User: The target is an SCP2 sterol-binding domain-containing protein from Nocardia: MTRTLVLHAIFAEMPLRLLGDRVSGVESVVCWRIGQPQQVWTVTVAGAACTVHEGNSTVRPTVTLELETVPFLRMIAGQVGGMALMTTGRLRIKGSLTAARKIEDWFARD

The starting nanobody, numbered sequentially: DVQLQASGGGSVQAGGSLRLSCVASQNIDSFIGLGWYRQVPGSQRERVALILADITFYAGSVEGRFTISRDNAKNSIYLQMNNLKPEDSAVYYCRASLFGRYWGQGTQVTVSS

The two are predicted to dock like this:
């Protein structure tokens, strides 16, 4: 499976994680910009609802997360944390850092 | 969820080897998150190995000793466990999803000092 197809599959599975575990999301719009050329994914969390679509948000995102594909896959796999990626310059965060910290909990446990 | 059946566990002395097998009920060619997990009573389940796209990932405690592999023709994934230690004793599970909740039956690995 190509890395592009794996990104599609990961984002398609994200609502399953949020709904099933009732992980705390902020009421927020989270934009992911991954790889070169960039794939853009928007995750919207409102109450118990989570939606995911490919492309930019139609509203101003609460936070935008930008990183390359391999660092993203390593983060999803739990091999590296978001803070470590940020301090080494591999993850760029624009917007709410408080929202970004809450999103990291999505990957820390099942 | 894809049903998966883990097998190949057993008792072995420290320093020994075991190979775990997991057979899927469906074709695994297109699955993401082919992985092996382990759990001891009273602890959270820990992922020990994962295939994601063309990249393999290992927990630090098993890196260099365990090898995950797949055989699409047999709808199987494997975990080769070498240089086993008593702390590797656990029930081992396989999974074919990053975020799915189905675990199926595991296989017990017991390593004696």
């Amino acid at each position: 499976m190509t890395r592009t197809l794996v990104l599609h599959a990961i984002f398609a599975e994200m609502p399953l994680r949020l709904l099933g575990d009732r992980v705390s999301g902020v009421e927020s719009v989270v934009c992911w910009r991954i790889g070169q050329p960039q794939q853009v994914w928007t995750v919207t969390v409102a109450g118990a609802a989570c939606t995911v679509h490919e492309g930019n948000s139609t509203v101003r995102p609460t936070v935008t997360l930008e990183l390359e594909t391999v660092p993203f896959l390593r983060m999803i796999a739990g091999q590296v944390g978001g803070m470590a990626l940020m301090t080494t310059g591999r993850l760029r965060i624009k917007g709410s850092l408080t929202a970004a910290r809450k999103i990291e909990d999505w990957f820390a446990r099942d | 969820d894809v049903q998966l059946q883990a097998s190949g566990g057993g008792s072995v002395q420290a320093g020994g080897s075991l190979r775990l097998s997991c057979v899927a009920s469906q074709n695994i060619d297109s699955f993401i998150g082919l992985g092996w997990y382990r759990q001891v009573p009273g602890s959270q389940r820990e992922r020990v190995a994962l295939i994601l796209a063309d990249i393999t990932f290992y927990a630090g405690s098993v890196e260099g000793r365990f090898t995950i592999s797949r055989d699409n023709a047999k709808n199987s994934i494997y975990l080769q466990m070498n240089n086993l230690k008593p702390e590797d004793s656990a029930v081992y599970y396989c999974r074919a999803s990053l975020f799915g909740r189905y675990w199926g039956q595991g296989t017990q690995v017991t390593v004696s000092s």

Model: All structures and outcomes here are model predictions, untested by experiment.

User: What does A53L+Y58K+L98K do to the binder?

Model: Computed binding goes down. In CDR2, A53 sat against target V6 and Y58 grazed Q79, while L98 in CDR3 rested on target I10. The variant has no reliable pose, so crowding V6 or putting charge beside I10 are only possible explanations.

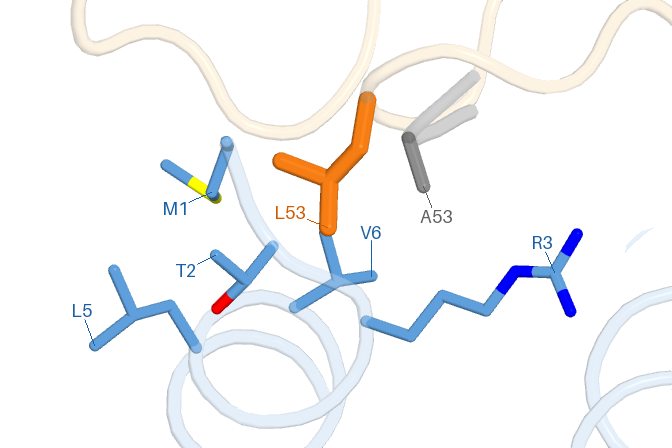
A53L near target R3 and V6, overlaid on the earlier pose, with the old side chain gray, the new orange and target residues blue. Each close-up shows one of several predicted models, with close polar atoms joined by dashes; the text follows the consensus of the predictions, so the two can differ.

User: And I32F+L50F+F99Y?

Model: Again, computed binding falls. I32 in CDR1 lay against target M1, A9 and I10, L50 against A77, and F99 against E13, M14 and R17. All three grow and may not fit, but no dependable pose shows which matters.

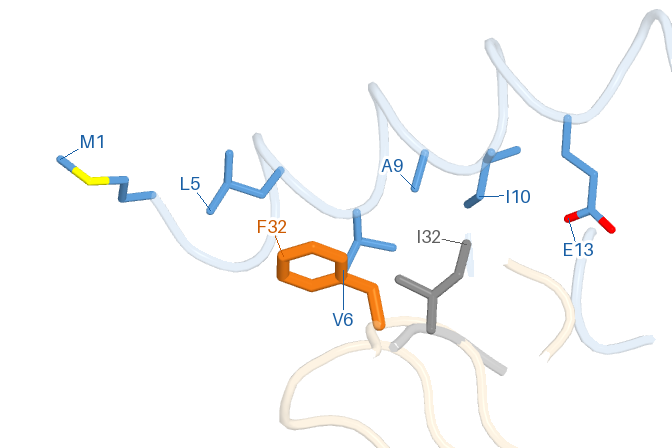
I32F near target M1, A9 and I10.

User: What about F57V+G100S?

Model: Computed binding holds about level. The smaller V57 keeps target A77 and Q79 but gives up L73 and R74, which binder I55 picks up, perhaps compensating. S100 makes no lasting contact.

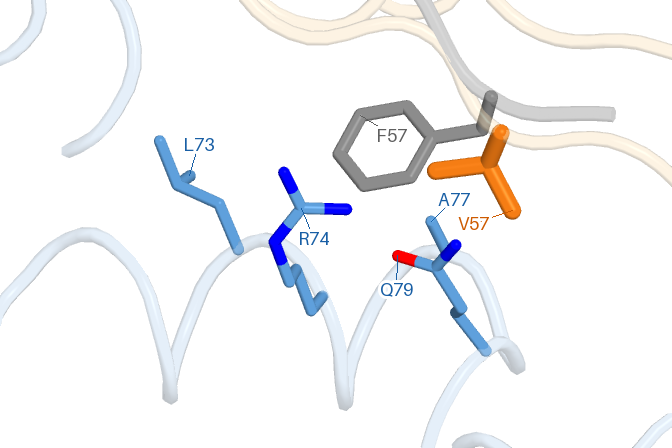
F57V beside target L73, R74, A77 and Q79.

User: How does S97T+F99H fare?

Model: It lowers computed binding. Both original residues hydrogen-bonded to target E13, F99 through its backbone. Histidine may replace the phenyl ring's packing poorly, though the pose is too uncertain to tell.

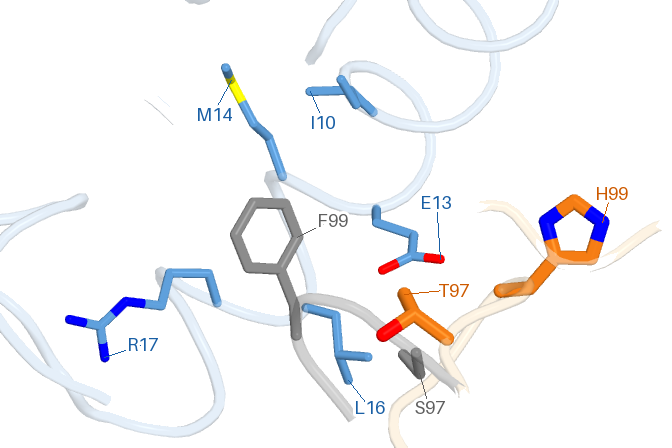
S97T+F99H near target E13, M14 and R17, overlaid on the earlier pose.

User: Next is F57M+R101K.

Model: Computed binding goes up sharply, making this the best design so far. M57 keeps target R74, A77 and Q79, binder I55 takes over L73, and binder D29 gains a hydrogen bond to the target's M1 backbone. Flexible methionine may settle better here than a rigid ring. K101 has no steady contact, but its share cannot be separated.

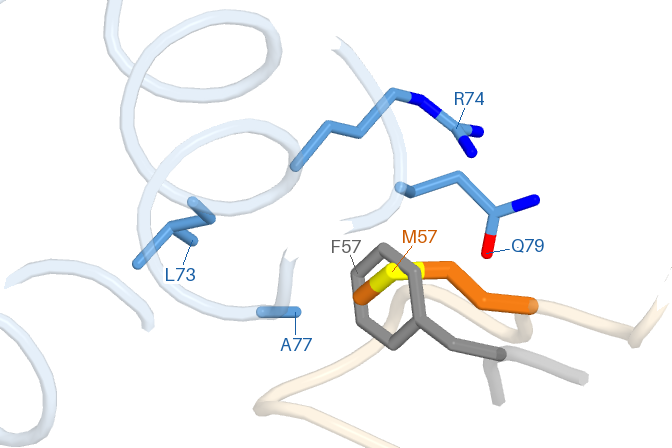
F57M beside target R74, A77 and Q79.

User: Building on that, what about F31Y+D54A?

Model: There is a large drop in computed binding, and no trustworthy pose. F31 only brushed target M1, whereas D54 formed a salt bridge with target R3, so losing that charge is the likelier cause.

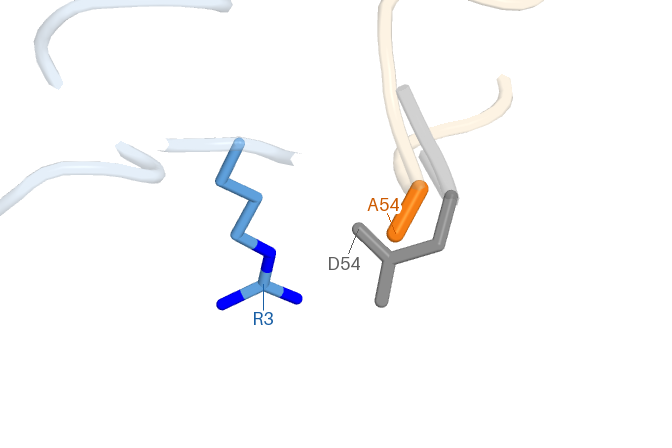
D54A near target R3, overlaid on the earlier pose.

User: And F31P+D54E?

Model: Computed binding falls steeply here too, although E54 still pairs with target R3. P31 makes no stable contact, and binder D29 loses its bond to target M1. Proline may distort CDR1, or glutamate's extra length may shift the fit.

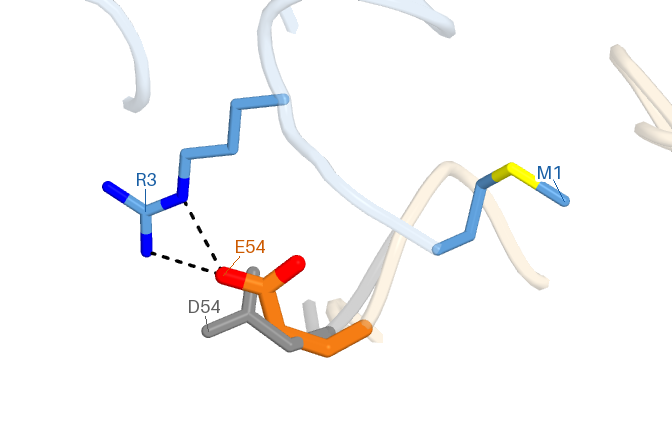
D54E with target M1 and R3.

User: What does I32D do alone?

Model: It brings computed binding down. D32 still touches target A9, but puts a negative charge near target E13, and binder D29 lets go of M1. Repulsion at a largely nonpolar site is a plausible reason.

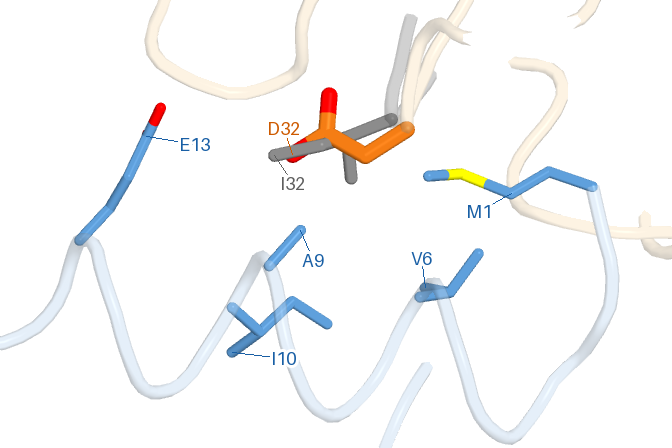
I32D near target A9 and E13.

User: How about S30Y+I32L?

Model: Computed binding is essentially unchanged. L32 adds target V6 and I10 to the A9 contact, while Y30 merely skims M1, as serine did. Extra contacts need not bring a predicted gain.

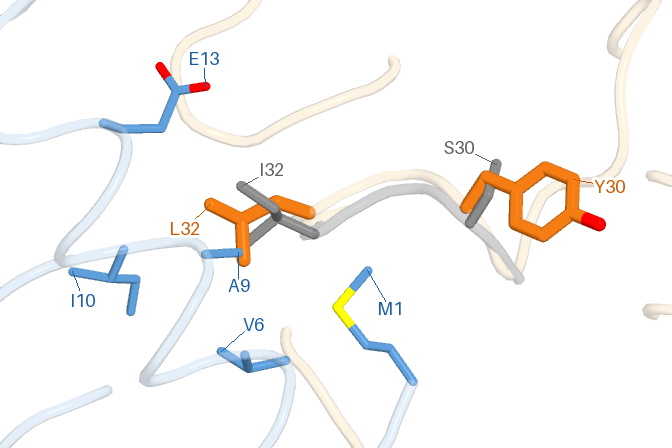
S30Y+I32L near target M1, V6, A9 and I10.

User: And S97R?

Model: Computed binding rises, and R97 is carried forward. Neither serine nor arginine holds a steady target contact at this stage, so the contacts don't explain the gain. Longer-range attraction to acidic target residues is one possibility.

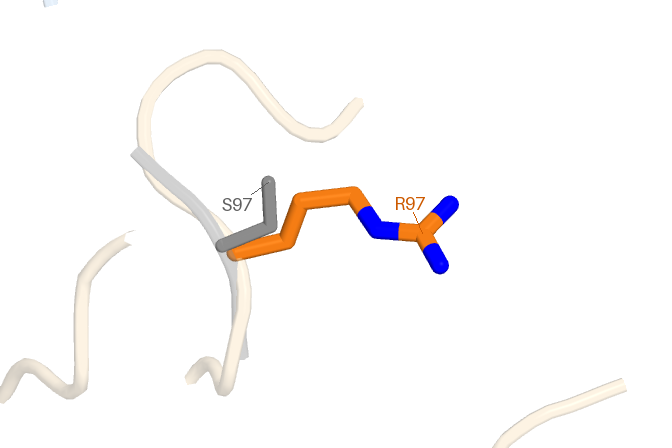
S97R, with no target residue close enough to draw.

User: What happens with D54V?

Model: Computed binding goes down heavily. The salt bridge to target R3 disappears, and V54 only grazes V70 and L73. Binder L52 and A53 also lose their contacts with target V6 and R3. This lone substitution suggests that aspartate anchors CDR2.

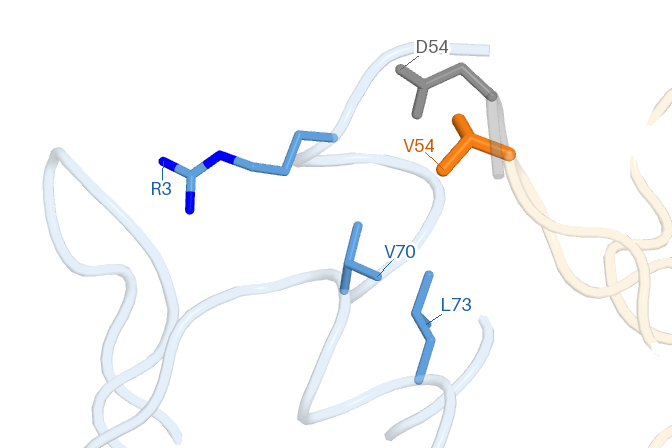
D54V with target R3, V70 and L73.

User: What about L52M+I55V?

Model: The pair raises computed binding and becomes the best design so far. M52 trades target V6 and L73 for I10, V55 keeps V70 and L73, and binder T56 gains a backbone hydrogen bond to target R74. Together they may seat CDR2 better on the helices.

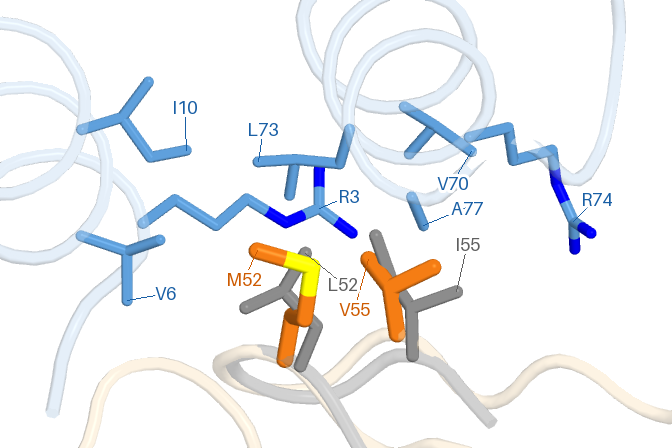
L52M+I55V among target V6, I10, V70 and L73.

User: Then V55E+Y58H+R97P?

Model: Computed binding plunges, and the nanobody adopts a different pose. In the best design so far, V55 covers target V70 and L73, Y58's backbone bonds to Q79, and R97 now forms salt bridges with E13 and D110. All of these go, and E55 lands on target H53. Charging a nonpolar contact and removing the arginine could both contribute.

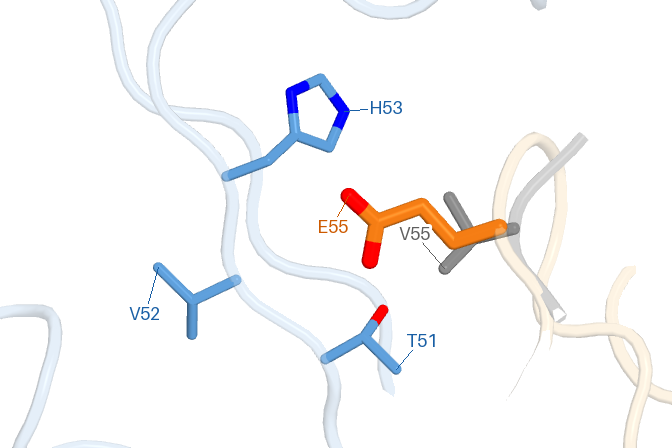
V55E near target T51, V52 and H53, with the old binder overlaid on the new pose.

User: How does I32L+R97N compare?

Model: It sends computed binding far down. L32 reaches target V6 and I10, but neutral N97 loses both salt bridges, and binder R95 loses its own with target D110. Since L32 was tolerated earlier, R97N is the stronger suspect.

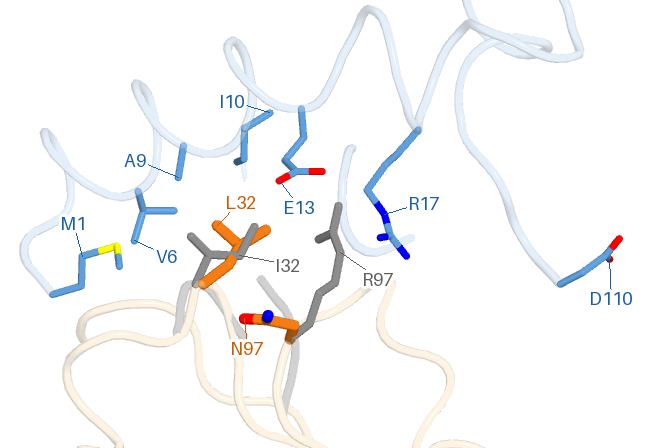
I32L+R97N with target V6, I10, E13 and D110.

User: And D29V+M57T?

Model: Computed binding drops a long way, leaving no convincing pose. D29 had bonded to the target's M1 backbone, which valine's side chain cannot do. Short, polar threonine may also cover target R74, A77 and Q79 less well than methionine.

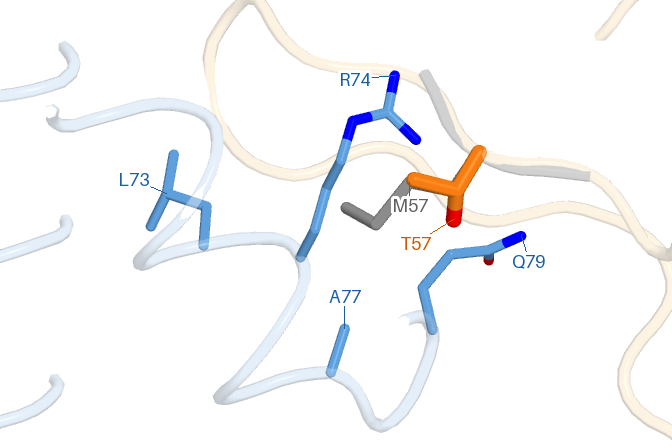
M57T near target R74, A77 and Q79, overlaid on the earlier pose.

User: What of D29A+A53I+Y58N?

Model: The result is a large fall in computed binding. A29 loses the hydrogen bond to target M1, while N58 keeps the backbone bond to Q79. I53 adds target V6 to its R3 contact, but binder M52 leaves I10 and V55 leaves L73. The lost bond or the added bulk could be responsible.

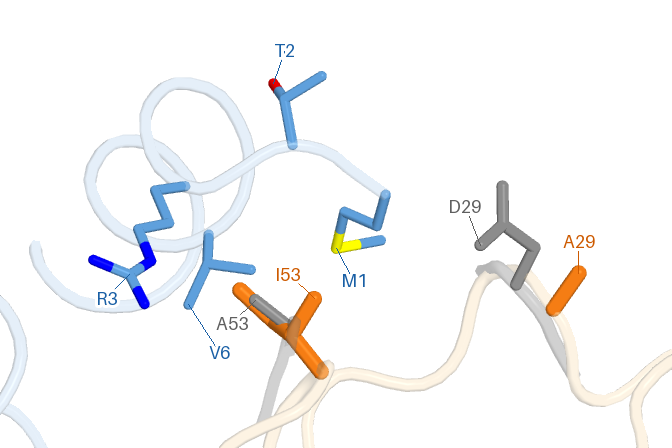
D29A+A53I near target M1, R3 and V6.

User: What does L50R+R97K do?

Model: Computed binding declines sharply. R50, replacing a leucine that brushed target A77, forms a salt bridge with D110. K97, however, holds neither E13 nor D110, and binder D29 loses target M1. Lysine may lack arginine's broad bonding geometry, or R50 may pull the binder out of place.

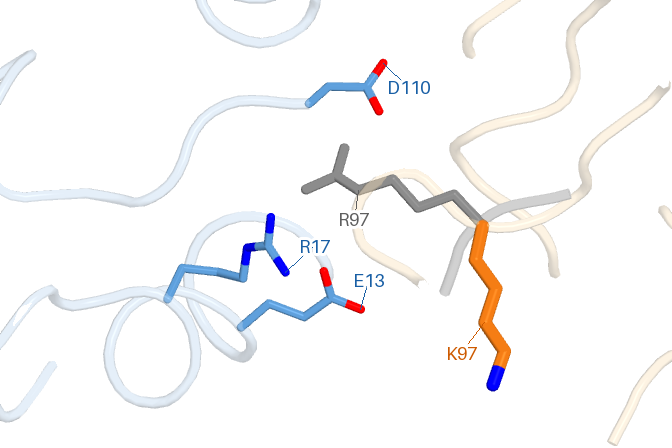
R97K near target E13, R17 and D110.

User: And T56P+L98S+G100E?

Model: Computed binding goes up, and all three are kept. P56 loses the backbone bond to target R74, S98 barely reaches E13, and E100 has no steady contact. Binder R97 no longer sits near the like-charged target R17, which may help, as might proline stiffening CDR2. The contacts don't settle it.

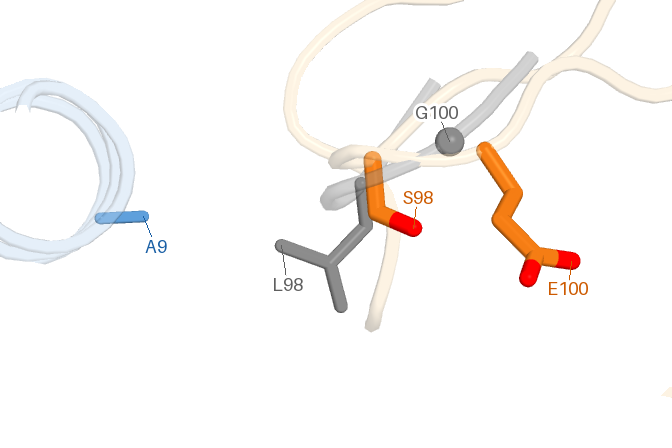
L98S+G100E with target A9.

User: Which design is best overall?

Model: That last variant, with computed binding far above the start and a confidently predicted interface. It carries L52M+I55V+T56P+F57M+S97R+L98S+G100E+R101K.

Its sequence is: DVQLQASGGGSVQAGGSLRLSCVASQNIDSFIGLGWYRQVPGSQRERVALIMADVPMYAGSVEGRFTISRDNAKNSIYLQMNNLKPEDSAVYYCRARSFEKYWGQGTQVTVSS

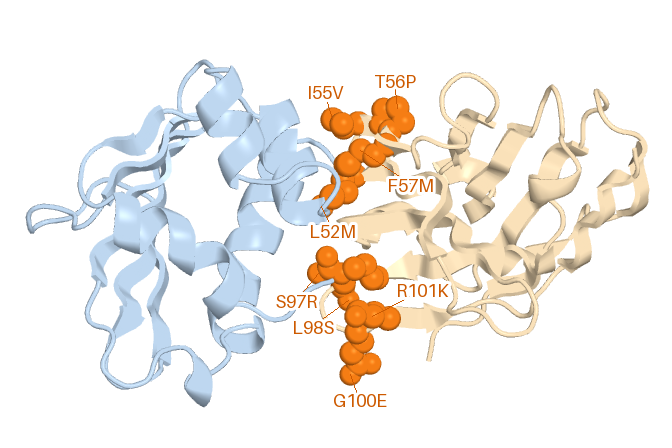
The final complex, with the target pale blue, the binder pale orange and side chains changed from the start as orange spheres.

User: What does this target want from a binder?

Model: The predictions favor a nonpolar center flanked by matched charges. Binder D54 pairs with target R3, and R97, alongside R95, meets the acidic patch of target E13 and D110. Positions 54 and 97 have the clearest support, from single substitutions.

Between them, the predictions favor moderate nonpolar side chains: binder I32 on target A9, M52 on I10, a small A53 on V6, V55 on V70 and L73, and M57 across L73, R74, A77 and Q79. Binder F99 rests on target L16, while D29 and R47 hydrogen-bond to the target backbone at M1 and A77.

They disfavor valine at binder position 54 and aspartate at 32. More tentatively, since these changes came in combinations, avoid any other replacement of D54, replacing D29 or R97, enlarging A53 or charging V55.